Side-chain changes in a nanobody against a DUF4878 domain-containing protein

The nanobody covered a mostly helical surface of the target, a DUF4878 domain-containing protein from Carbonactinospora thermoautotrophica, where acidic and basic side chains lay around a small patch of alanines. All structures and binding effects here were computed, and only experiments could confirm them.

Target sequence: MFRGGRQAVTLAVCGLAVAACGGAPGEAKGEKGVRDAVTAFARALVDDDPKAACDQLTDNAKRNAMATFHADTCEKAMERLAASLHDSTRKQAEDVPIAQVKIDGGNASVVFATKFIGEQDFDLKRVDGRWLLDDID

Starting nanobody: DVQLVESGGGLVQPGGSLRLSCAASESYLSGRATAWYRQGPGEQRELVAVITSSGWTRYADSVKGRFTISRDNAKNMVYLLMSNLRPEDTAVYYCNRISRGPWGQGTQVTVSS

Structure prediction before any mutation:
Amino acid sequence: MFRGGRQAVTLAVCGLAVAACGGAPGEAKGEKGVRDAVTAFARALVDDDPKAACDQLTDNAKRNAMATFHADTCEKAMERLAASLHDSTRKQAEDVPIAQVKIDGGNASVVFATKFIGEQDFDLKRVDGRWLLDDID
Amino acid sequence: DVQLVESGGGLVQPGGSLRLSCAASESYLSGRATAWYRQGPGEQRELVAVITSSGWTRYADSVKGRFTISRDNAKNMVYLLMSNLRPEDTAVYYCNRISRGPWGQGTQVTVSS
């Protein structure tokens, strides 16, 4: 019997909300990947899952967050960010108010219809086959 | 089903102190940022204090310097030490993780002479 493993079966279960099935959030190349990266980050904050939030950040964004929140790890910074969210922002994270996505090669920007996490937009970069948030200042 | 149990409330005079306790079944608070909220008569529930799993804290301006949030991770307990209580601190106090879930019944704090 072929050990077949992951390739044949995992693709068949993509209808389930499992990150491994569709890959990590942000793997799709176009606007879907950009939206998925932003949405996954927002969900991680609401769910108080700092590891998942950090997985959606570039190294640059991690360093900036650590400086902003005076934290010695990204995970501590993300926990502090999540602890700082107002109720209105938490409700927005259920349906992030993305108005526009612009993609230029390996760079993208997302403009929000109303401020999200205090910002009118996020910048993203494509790193190793994934869209990651690069500026959430 | 998860149950949150707030305790330690009561009737105190202005200037008094109380220590509230927050417990939950099924390790609901374990490893999670947890906050105390309060709801006064006719008011919306408002954040009072938050403590992260690593111990970082933030307070509402109205309670800074008077209230202290703390946690005991080994016991999965979160506390709110309230000092120098004022009549405007009168409210039902609730705890929950910041990711929210079901609410407990809260514990009543009444500050009155």
């Amino acid at each position: 019997m072929f050990r077949g493993g992951r390739q044949a079966v995992t693709l068949a279960v993509c209808g389930l909300a499992v990150a491994a099935c569709g890959g990590a959030p942000g793997e799709a190349k176009g606007e879907k990947g950009v939206r998925d990266a932003v949405t996954a980050f927002a969900r991680a904050l609401v769910d108080d899952d700092p590891k998942a939030a950090c997985d959606q950040l570039t190294d640059n964004a991690k360093r900036n967050a650590m400086a902003t929140f005076h934290a010695d790890t990204c995970e501590k910074a993300m926990e502090r960010l999540a602890a700082s969210l107002h109720d209105s922002t938490r409700k927005q994270a259920e349906d992030v108010p993305i108005a526009q996505v612009k993609i230029d090669g390996g760079n993208a920007s997302v403009v929000f219809a109303t401020k999200f996490i205090g910002e009118q937009d996020f910048d993203l970069k494509r790193v190793d086959g994934r869209w990651l948030l690069d500026d959430i200042d | 089903d998860v149950q949150l149990v707030e305790s330690g409330g009561g009737l105190v005079q202005p200037g008094g102190s109380l220590r509230l306790s927050c417990a939950a079944s099924e390790s609901y608070l374990s490893g999670r940022a947890t906050a105390w909220y309060r709801q006064g008569p006719g008011e919306q529930r408002e954040l009072v204090a938050v403590i992260t799993s690593s111990g970082w804290t933030r307070y509402a301006d109205s309670v800074k310097g008077r209230f202290t949030i703390s946690r005991d991770n080994a016991k999965n307990m979160v506390y709110l030490l309230m000092s120098n209580l004022r009549p405007e601190d009168t409210a039902v106090y609730y705890c929950n993780r910041i990711s929210r879930g079901p609410w407990g019944q809260g514990t009543q704090v009444t500050v009155s002479s």

Numbering runs sequentially along each chain rather than by an antibody scheme. Every change was in the nanobody, whose binding loops are CDR1, CDR2 and CDR3. Each candidate was built on and compared with the current lead, initially the starting design.

1. With p.Arg32Lys in CDR1 and p.Trp56Asp in CDR2, computed binding went down sharply. Arg32 had only grazed target Asp47 and Asp48, whereas Trp56 had rested against target Arg80 and Ala83. No reliable pose emerged, but trading that broad ring for a small acid plausibly removed useful packing.

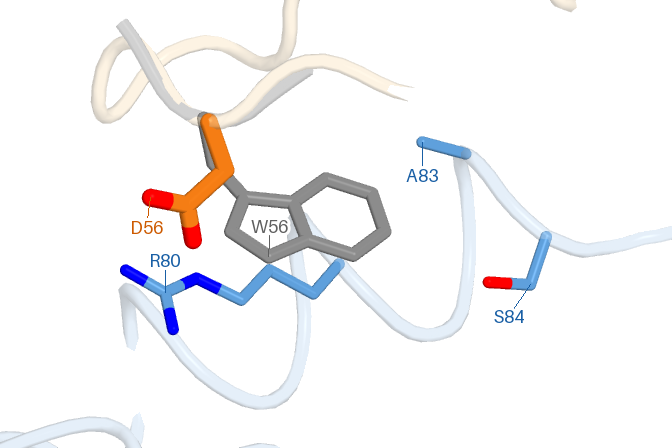
Change p.Trp56Asp, laid onto the earlier pose near target Arg80, Ala83 and Ser84, with the old side chain gray, the new one orange and target residues blue. These views use one predicted model apiece and draw its polar contacts as dashes; the description keeps to bonds found in a majority of the models.

2. The candidate carrying p.Arg32Lys and, in CDR2, p.Thr52Ile was predicted to bind far worse. Thr52 had sat against target Glu79, and a bulkier side chain with no hydroxyl may have suited that charged neighbour poorly. The new placement was too uncertain to check this.

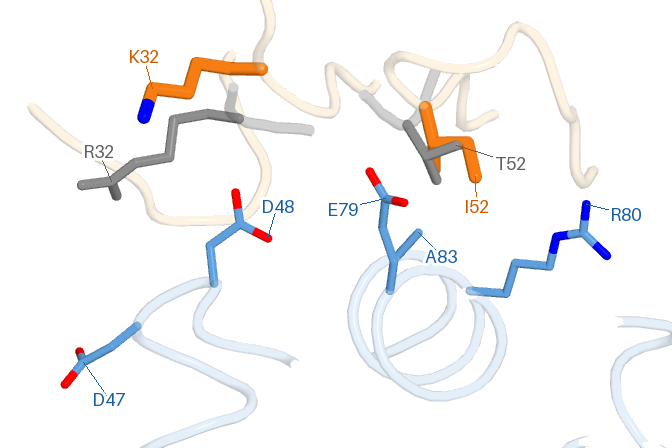
Changes p.Thr52Ile and p.Arg32Lys with target Asp47, Asp48, Glu79, Arg80 and Ala83.

3. Combining p.Leu29Phe and p.Arg32Lys in CDR1 with p.Arg100Glu in CDR3 gave a candidate predicted to bind more weakly. Leu29 had made no lasting target contact, while Arg100 had formed a salt bridge with target Asp87 that glutamate could not keep. Without a dependable pose, the cause remained open.

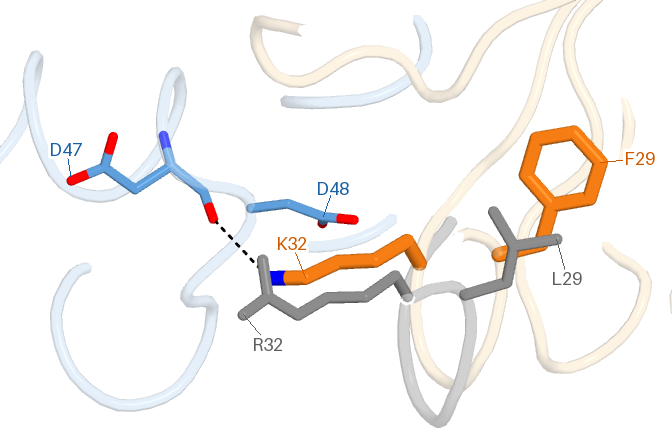
Changes p.Arg32Lys and p.Leu29Phe near target Asp47 and Asp48.

4. After p.Ala33Ser in CDR1 and p.Ser54Asp in CDR2, computed binding went up greatly. Ser33 kept alanine's backbone hydrogen bond to target Asp48 and added a hydrogen bond to target Glu79. Ser54 had merely brushed that glutamate; Asp54 lay near its like charge but formed a salt bridge with target Arg80, which the nanobody's Thr52 now touched too. The new polar pairings probably outweighed the repulsion, though neither change was tested alone. This became the current lead.

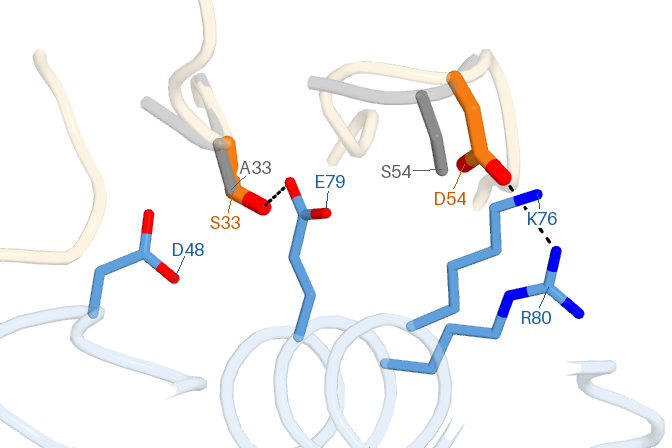
Changes p.Ala33Ser and p.Ser54Asp with target Asp48, Lys76, Glu79 and Arg80.

5. The next candidate, with p.Arg32Trp, p.Ser99Asn and p.Arg100Glu, was predicted to bind worse. Trp32 settled against target Asp48. In CDR3, Asn99 kept serine's contact with target Asp47, hydrogen-bonded to its backbone and reached Asp48, while the nanobody's Arg58 gained a bond to the backbone of target Ser84. However, the salt bridge to target Asp87 disappeared and the nanobody's Ile98 left target Ala83. Those losses may have outweighed the gains.

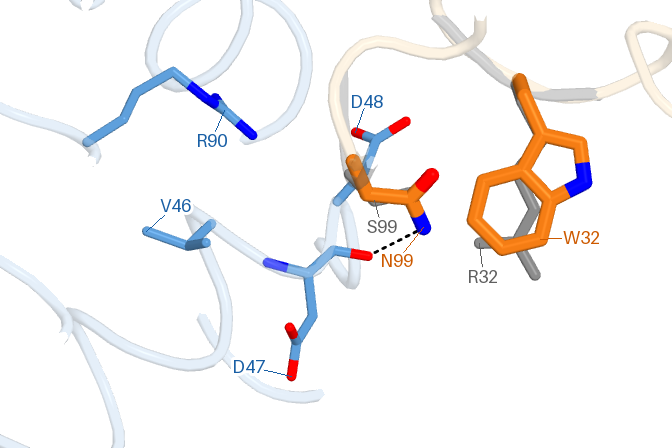
Changes p.Ser99Asn and p.Arg32Trp with target Val46, Asp47, Asp48 and Arg90.

6. Pairing p.Arg32Lys with p.Arg58Asn in CDR2 made computed binding go down. Lys32, like the arginine before it, only skimmed the target's acidic residues. Arg58 had leaned on target Ser84, but the shorter asparagine scarcely reached Ser84 or Ala83, suggesting that length mattered here.

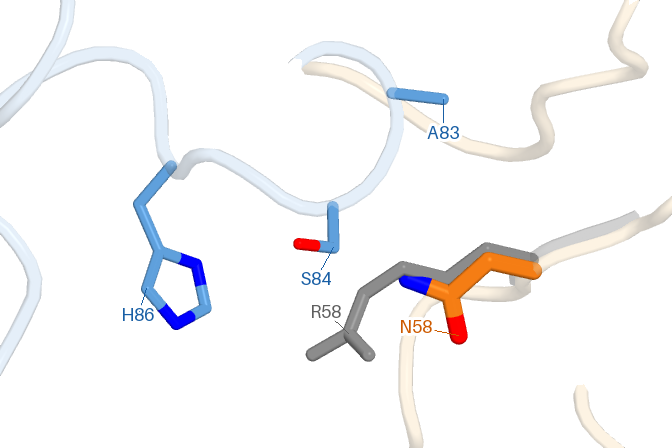
Change p.Arg58Asn near target Ala83, Ser84 and His86.

7. With p.Trp56Gly, p.Arg58Gln and p.Arg100Asn, the nanobody was predicted to bind much more weakly. The original residues had engaged target Arg80 and Ala83, Ser84, and Asp87, respectively. The candidate could not be placed reliably, perhaps because it gave up a ring, a long side chain and a salt bridge at once.

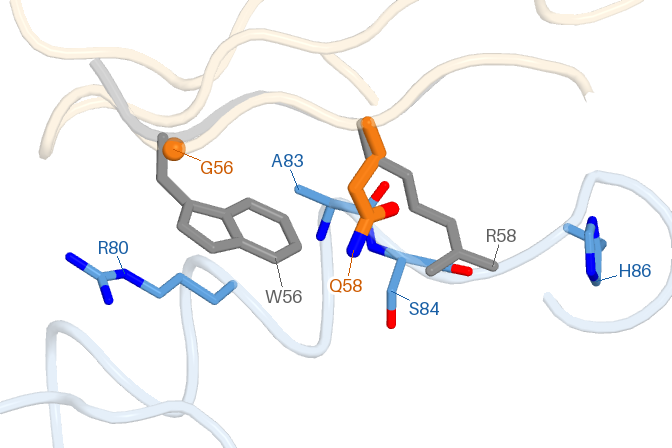
Changes p.Arg58Gln and p.Trp56Gly, laid onto the earlier pose near target Arg80, Ala83, Ser84 and His86.

8. Changes p.Thr52Leu and p.Arg58Asn sent computed binding steeply down. Thr52 had nestled against target Glu79 and Arg80, and Arg58 against target Ser84. Candidate 6 had held a pose with Asn58 but this one did not, which pointed tentatively to leucine being a poor fit, as suspected for isoleucine.

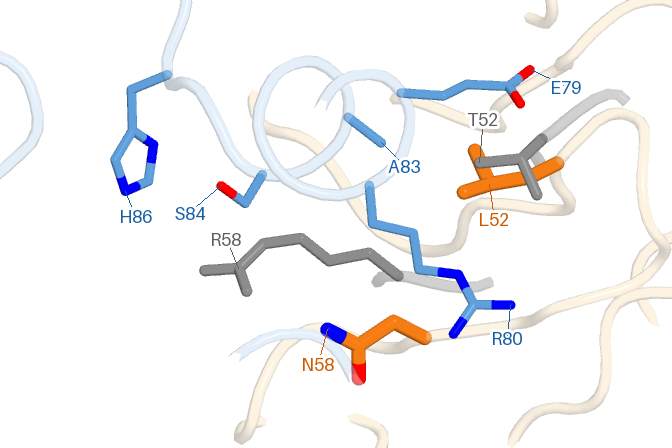
Changes p.Thr52Leu and p.Arg58Asn with target Glu79, Arg80, Ala83, Ser84 and His86.

9. A candidate with p.Arg32Gln and, in CDR3, p.Ile98Arg was predicted to bind far worse. Gln32 stayed marginal. Ile98 had fitted against target Asp48, Ala82 and Ala83, its backbone bonded to target Arg90. Arg98 kept that bond, hydrogen-bonded to the backbone of target Ala83 and Leu85, and paired with target Asp87, but pressed against the positive Arg90. The pose shifted, and the nanobody lost the contacts of Trp56 with target Ala83, Arg58 with target Ser84 and Arg100 with target Asp87. The new bonds apparently did not repay that disruption.

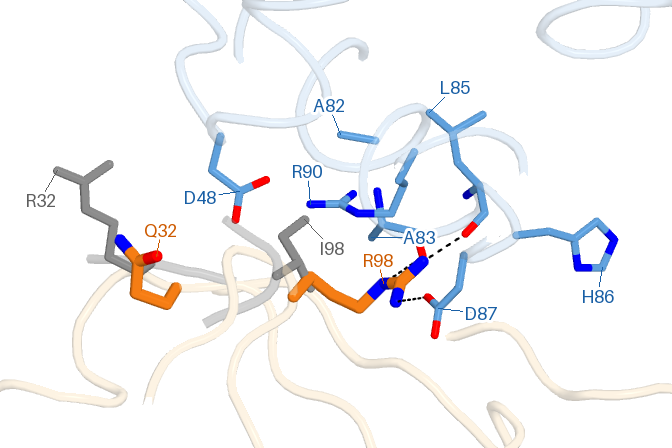
Changes p.Ile98Arg and p.Arg32Gln with target Asp48, Ala82, Ala83, Leu85, Asp87 and Arg90.

10. Computed binding went far down with p.Arg32Lys and p.Val50Trp. Val50, in CDR2, had lain against target Ala83, a residue also touched by the nanobody's Trp56 and Ile98. There may have been no room for another large ring, although no trustworthy pose was available to show a clash.

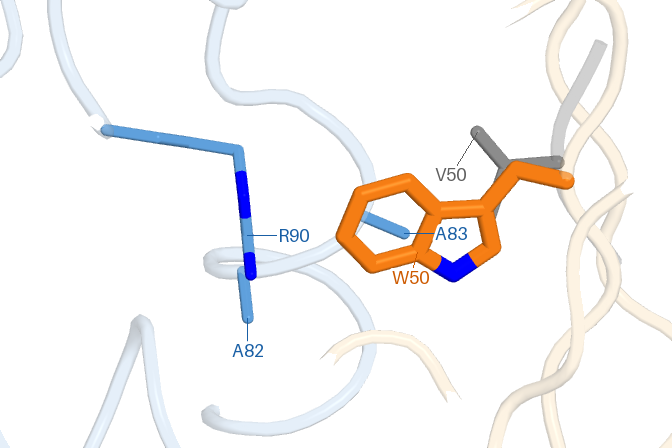
Change p.Val50Trp near target Ala82, Ala83 and Arg90.

11. With p.Trp56Tyr and p.Ile98Leu, the nanobody was predicted to bind more weakly. Tyr56 still covered target Arg80 but, unlike tryptophan, missed Ala83. Leu98 kept target Ala82, Ala83 and the backbone bond to Arg90, while exchanging contact with target Asp48 for packing against Arg90. Shape therefore seemed to matter even among similar side chains, though either change could have been responsible.

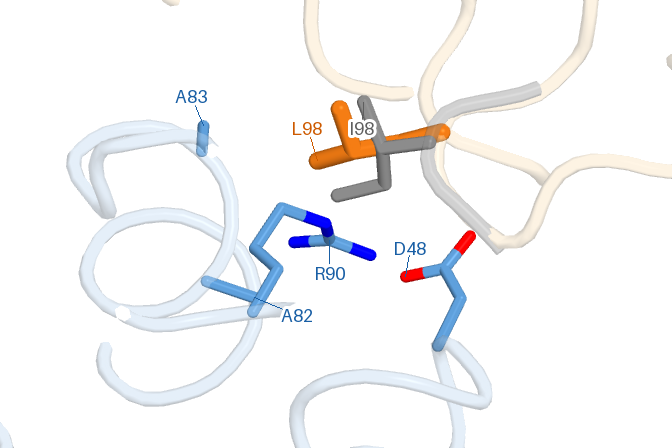
Change p.Ile98Leu with target Asp48, Ala82, Ala83 and Arg90.

12. Changes p.Trp56Gln and p.Arg100Lys yielded a candidate predicted to bind much worse. Lysine preserved the charge that had paired with target Asp87, but glutamine could not reproduce the flat ring over target Arg80 and Ala83. The pose was unresolved, so blaming the lost tryptophan remained an inference.

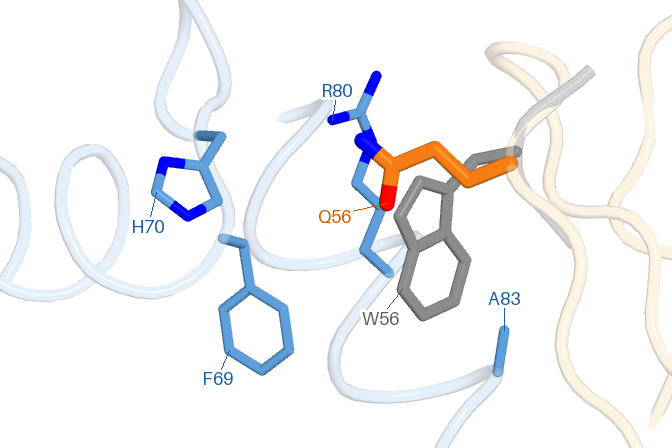
Change p.Trp56Gln, laid onto the earlier pose near target Phe69, His70, Arg80 and Ala83.

13. When p.Arg32Lys, p.Thr34Ala and p.Arg100Glu were combined, computed binding went up. Where arginine had only grazed the target, Lys32 lay against target Asp48 and hydrogen-bonded to its backbone. The nanobody's Ser33 gained a backbone hydrogen bond to target Glu79. Position 34, also in CDR1, made no steady contact before or after. Glu100 gave up the salt bridge to target Asp87 and sat near the like charge of target Glu94.

Lys32 and Glu100 had both appeared in weaker candidates, so Ala34 may have helped indirectly by letting CDR1 settle, but no candidate isolated it. All three changes passed into the current lead.

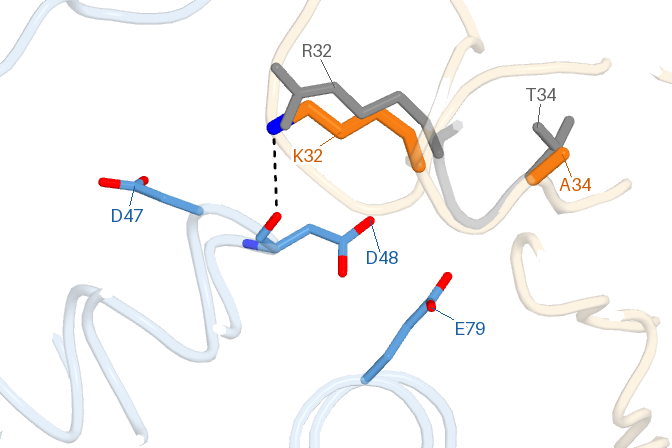
Changes p.Arg32Lys and p.Thr34Ala with target Asp47, Asp48 and Glu79, the old binder laid onto the new pose.

14. The combination of p.Ser33Arg with p.Arg97Lys and p.Gly101Leu in CDR3 was predicted to bind far more weakly. Ser33 had hydrogen-bonded to target Asp48 and Glu79, while Arg97 and Gly101 had no persistent target contacts. No credible pose was found. Despite its complementary charge, arginine may have been too large for serine's place.

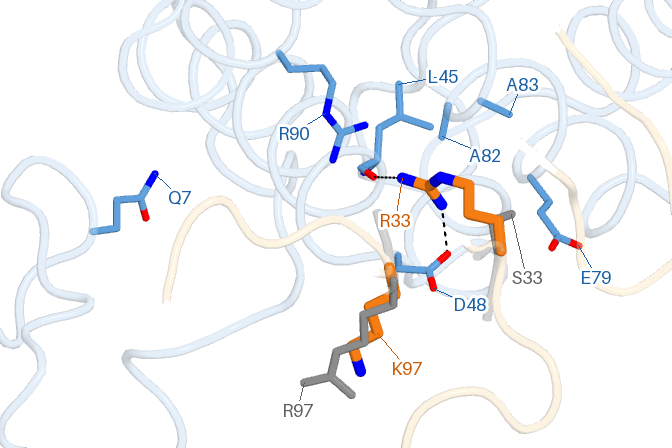
Changes p.Ser33Arg and p.Arg97Lys with target Asp48, Glu79, Ala82, Ala83 and Arg90.

15. With p.Thr52Asp, p.Ile98Phe and p.Gly101Lys, computed binding went down heavily. Thr52 had touched target Glu79 and Arg80, Ile98 had packed against target Asp48 and Ala82, and Gly101 had no steady partner. Another acid beside Glu79 could have been repelled, and phenylalanine could have crowded isoleucine's site, but the uncertain pose left both ideas unconfirmed.

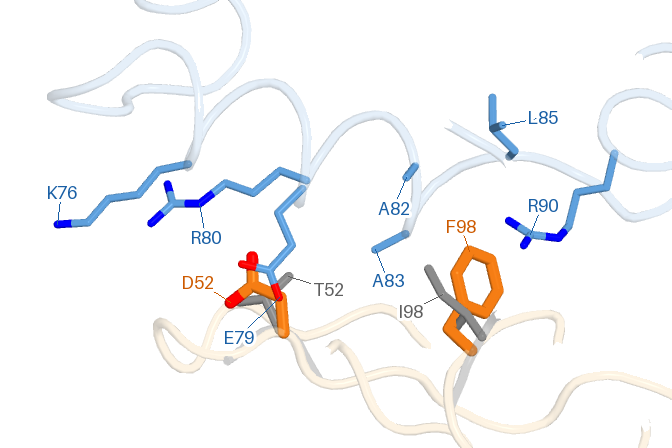
Changes p.Ile98Phe and p.Thr52Asp, laid onto the earlier pose near target Glu79, Arg80, Ala82, Ala83 and Arg90.

16. The candidate with p.Gly31Tyr in CDR1 and p.Arg97Thr was predicted to bind much worse. Gly31 had lightly brushed target Glu79, and neither new residue held a target contact. The nanobody's Lys32 lost its bond to the backbone of target Asp48, hinting at altered loop shape, but the contacts did not explain so large a drop.

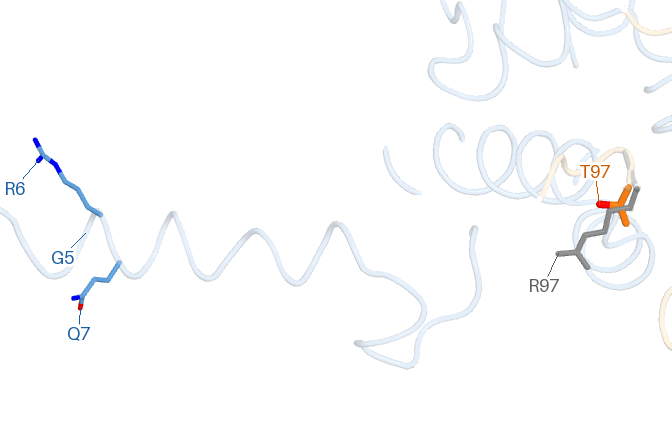
Change p.Arg97Thr near target Gly5, Arg6 and Gln7.

Candidate 13 was the best overall, carrying p.Arg32Lys, p.Ala33Ser, p.Thr34Ala, p.Ser54Asp and p.Arg100Glu. It was predicted to bind far more tightly than the starting design, with moderate confidence in its modelled interface.

Final nanobody: DVQLVESGGGLVQPGGSLRLSCAASESYLSGKSAAWYRQGPGEQRELVAVITSDGWTRYADSVKGRFTISRDNAKNMVYLLMSNLRPEDTAVYYCNRISEGPWGQGTQVTVSS

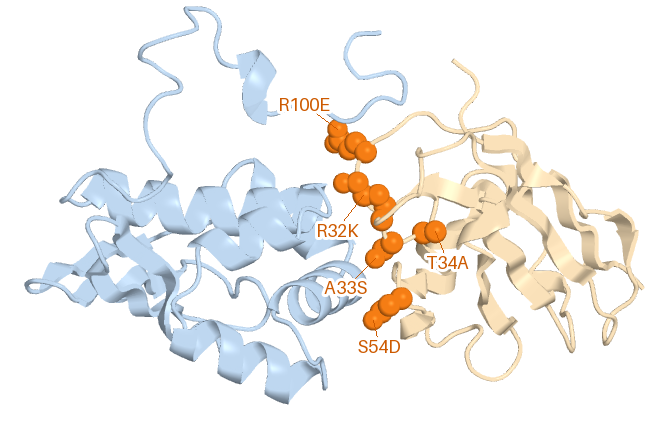
The whole final complex, with the target pale blue, the nanobody pale orange and side chains that differ from the start as orange spheres.

The predictions favored a binder that met target Asp48, Glu79 and Arg80 with compact polar groups: Ser33 and Ser53 hydrogen-bonding to Glu79, Thr52 resting alongside, and Asp54 pairing with Arg80. Lys32 contributed a bond to target Asp48 only in the design with Ala34. Around target Ala82 and Ala83, they favored closely fitted nonpolar side chains, namely a small Val50, a branched Ile98 and the broad ring of Trp56, with the long Arg58 reaching target Ser84. The salt bridge to target Asp87 appeared dispensable in the final combination.

Although the changes always came in groups, the predictions argued against a large side chain at nanobody position 33 or 50, a bulkier hydrophobic or acidic one at 52, a shorter one at 58, and replacing Trp56 or Ile98. They also suggested caution with the nanobody's Gly31, Arg97 and Gly101, which made little or no target contact but may have supported the loops that did.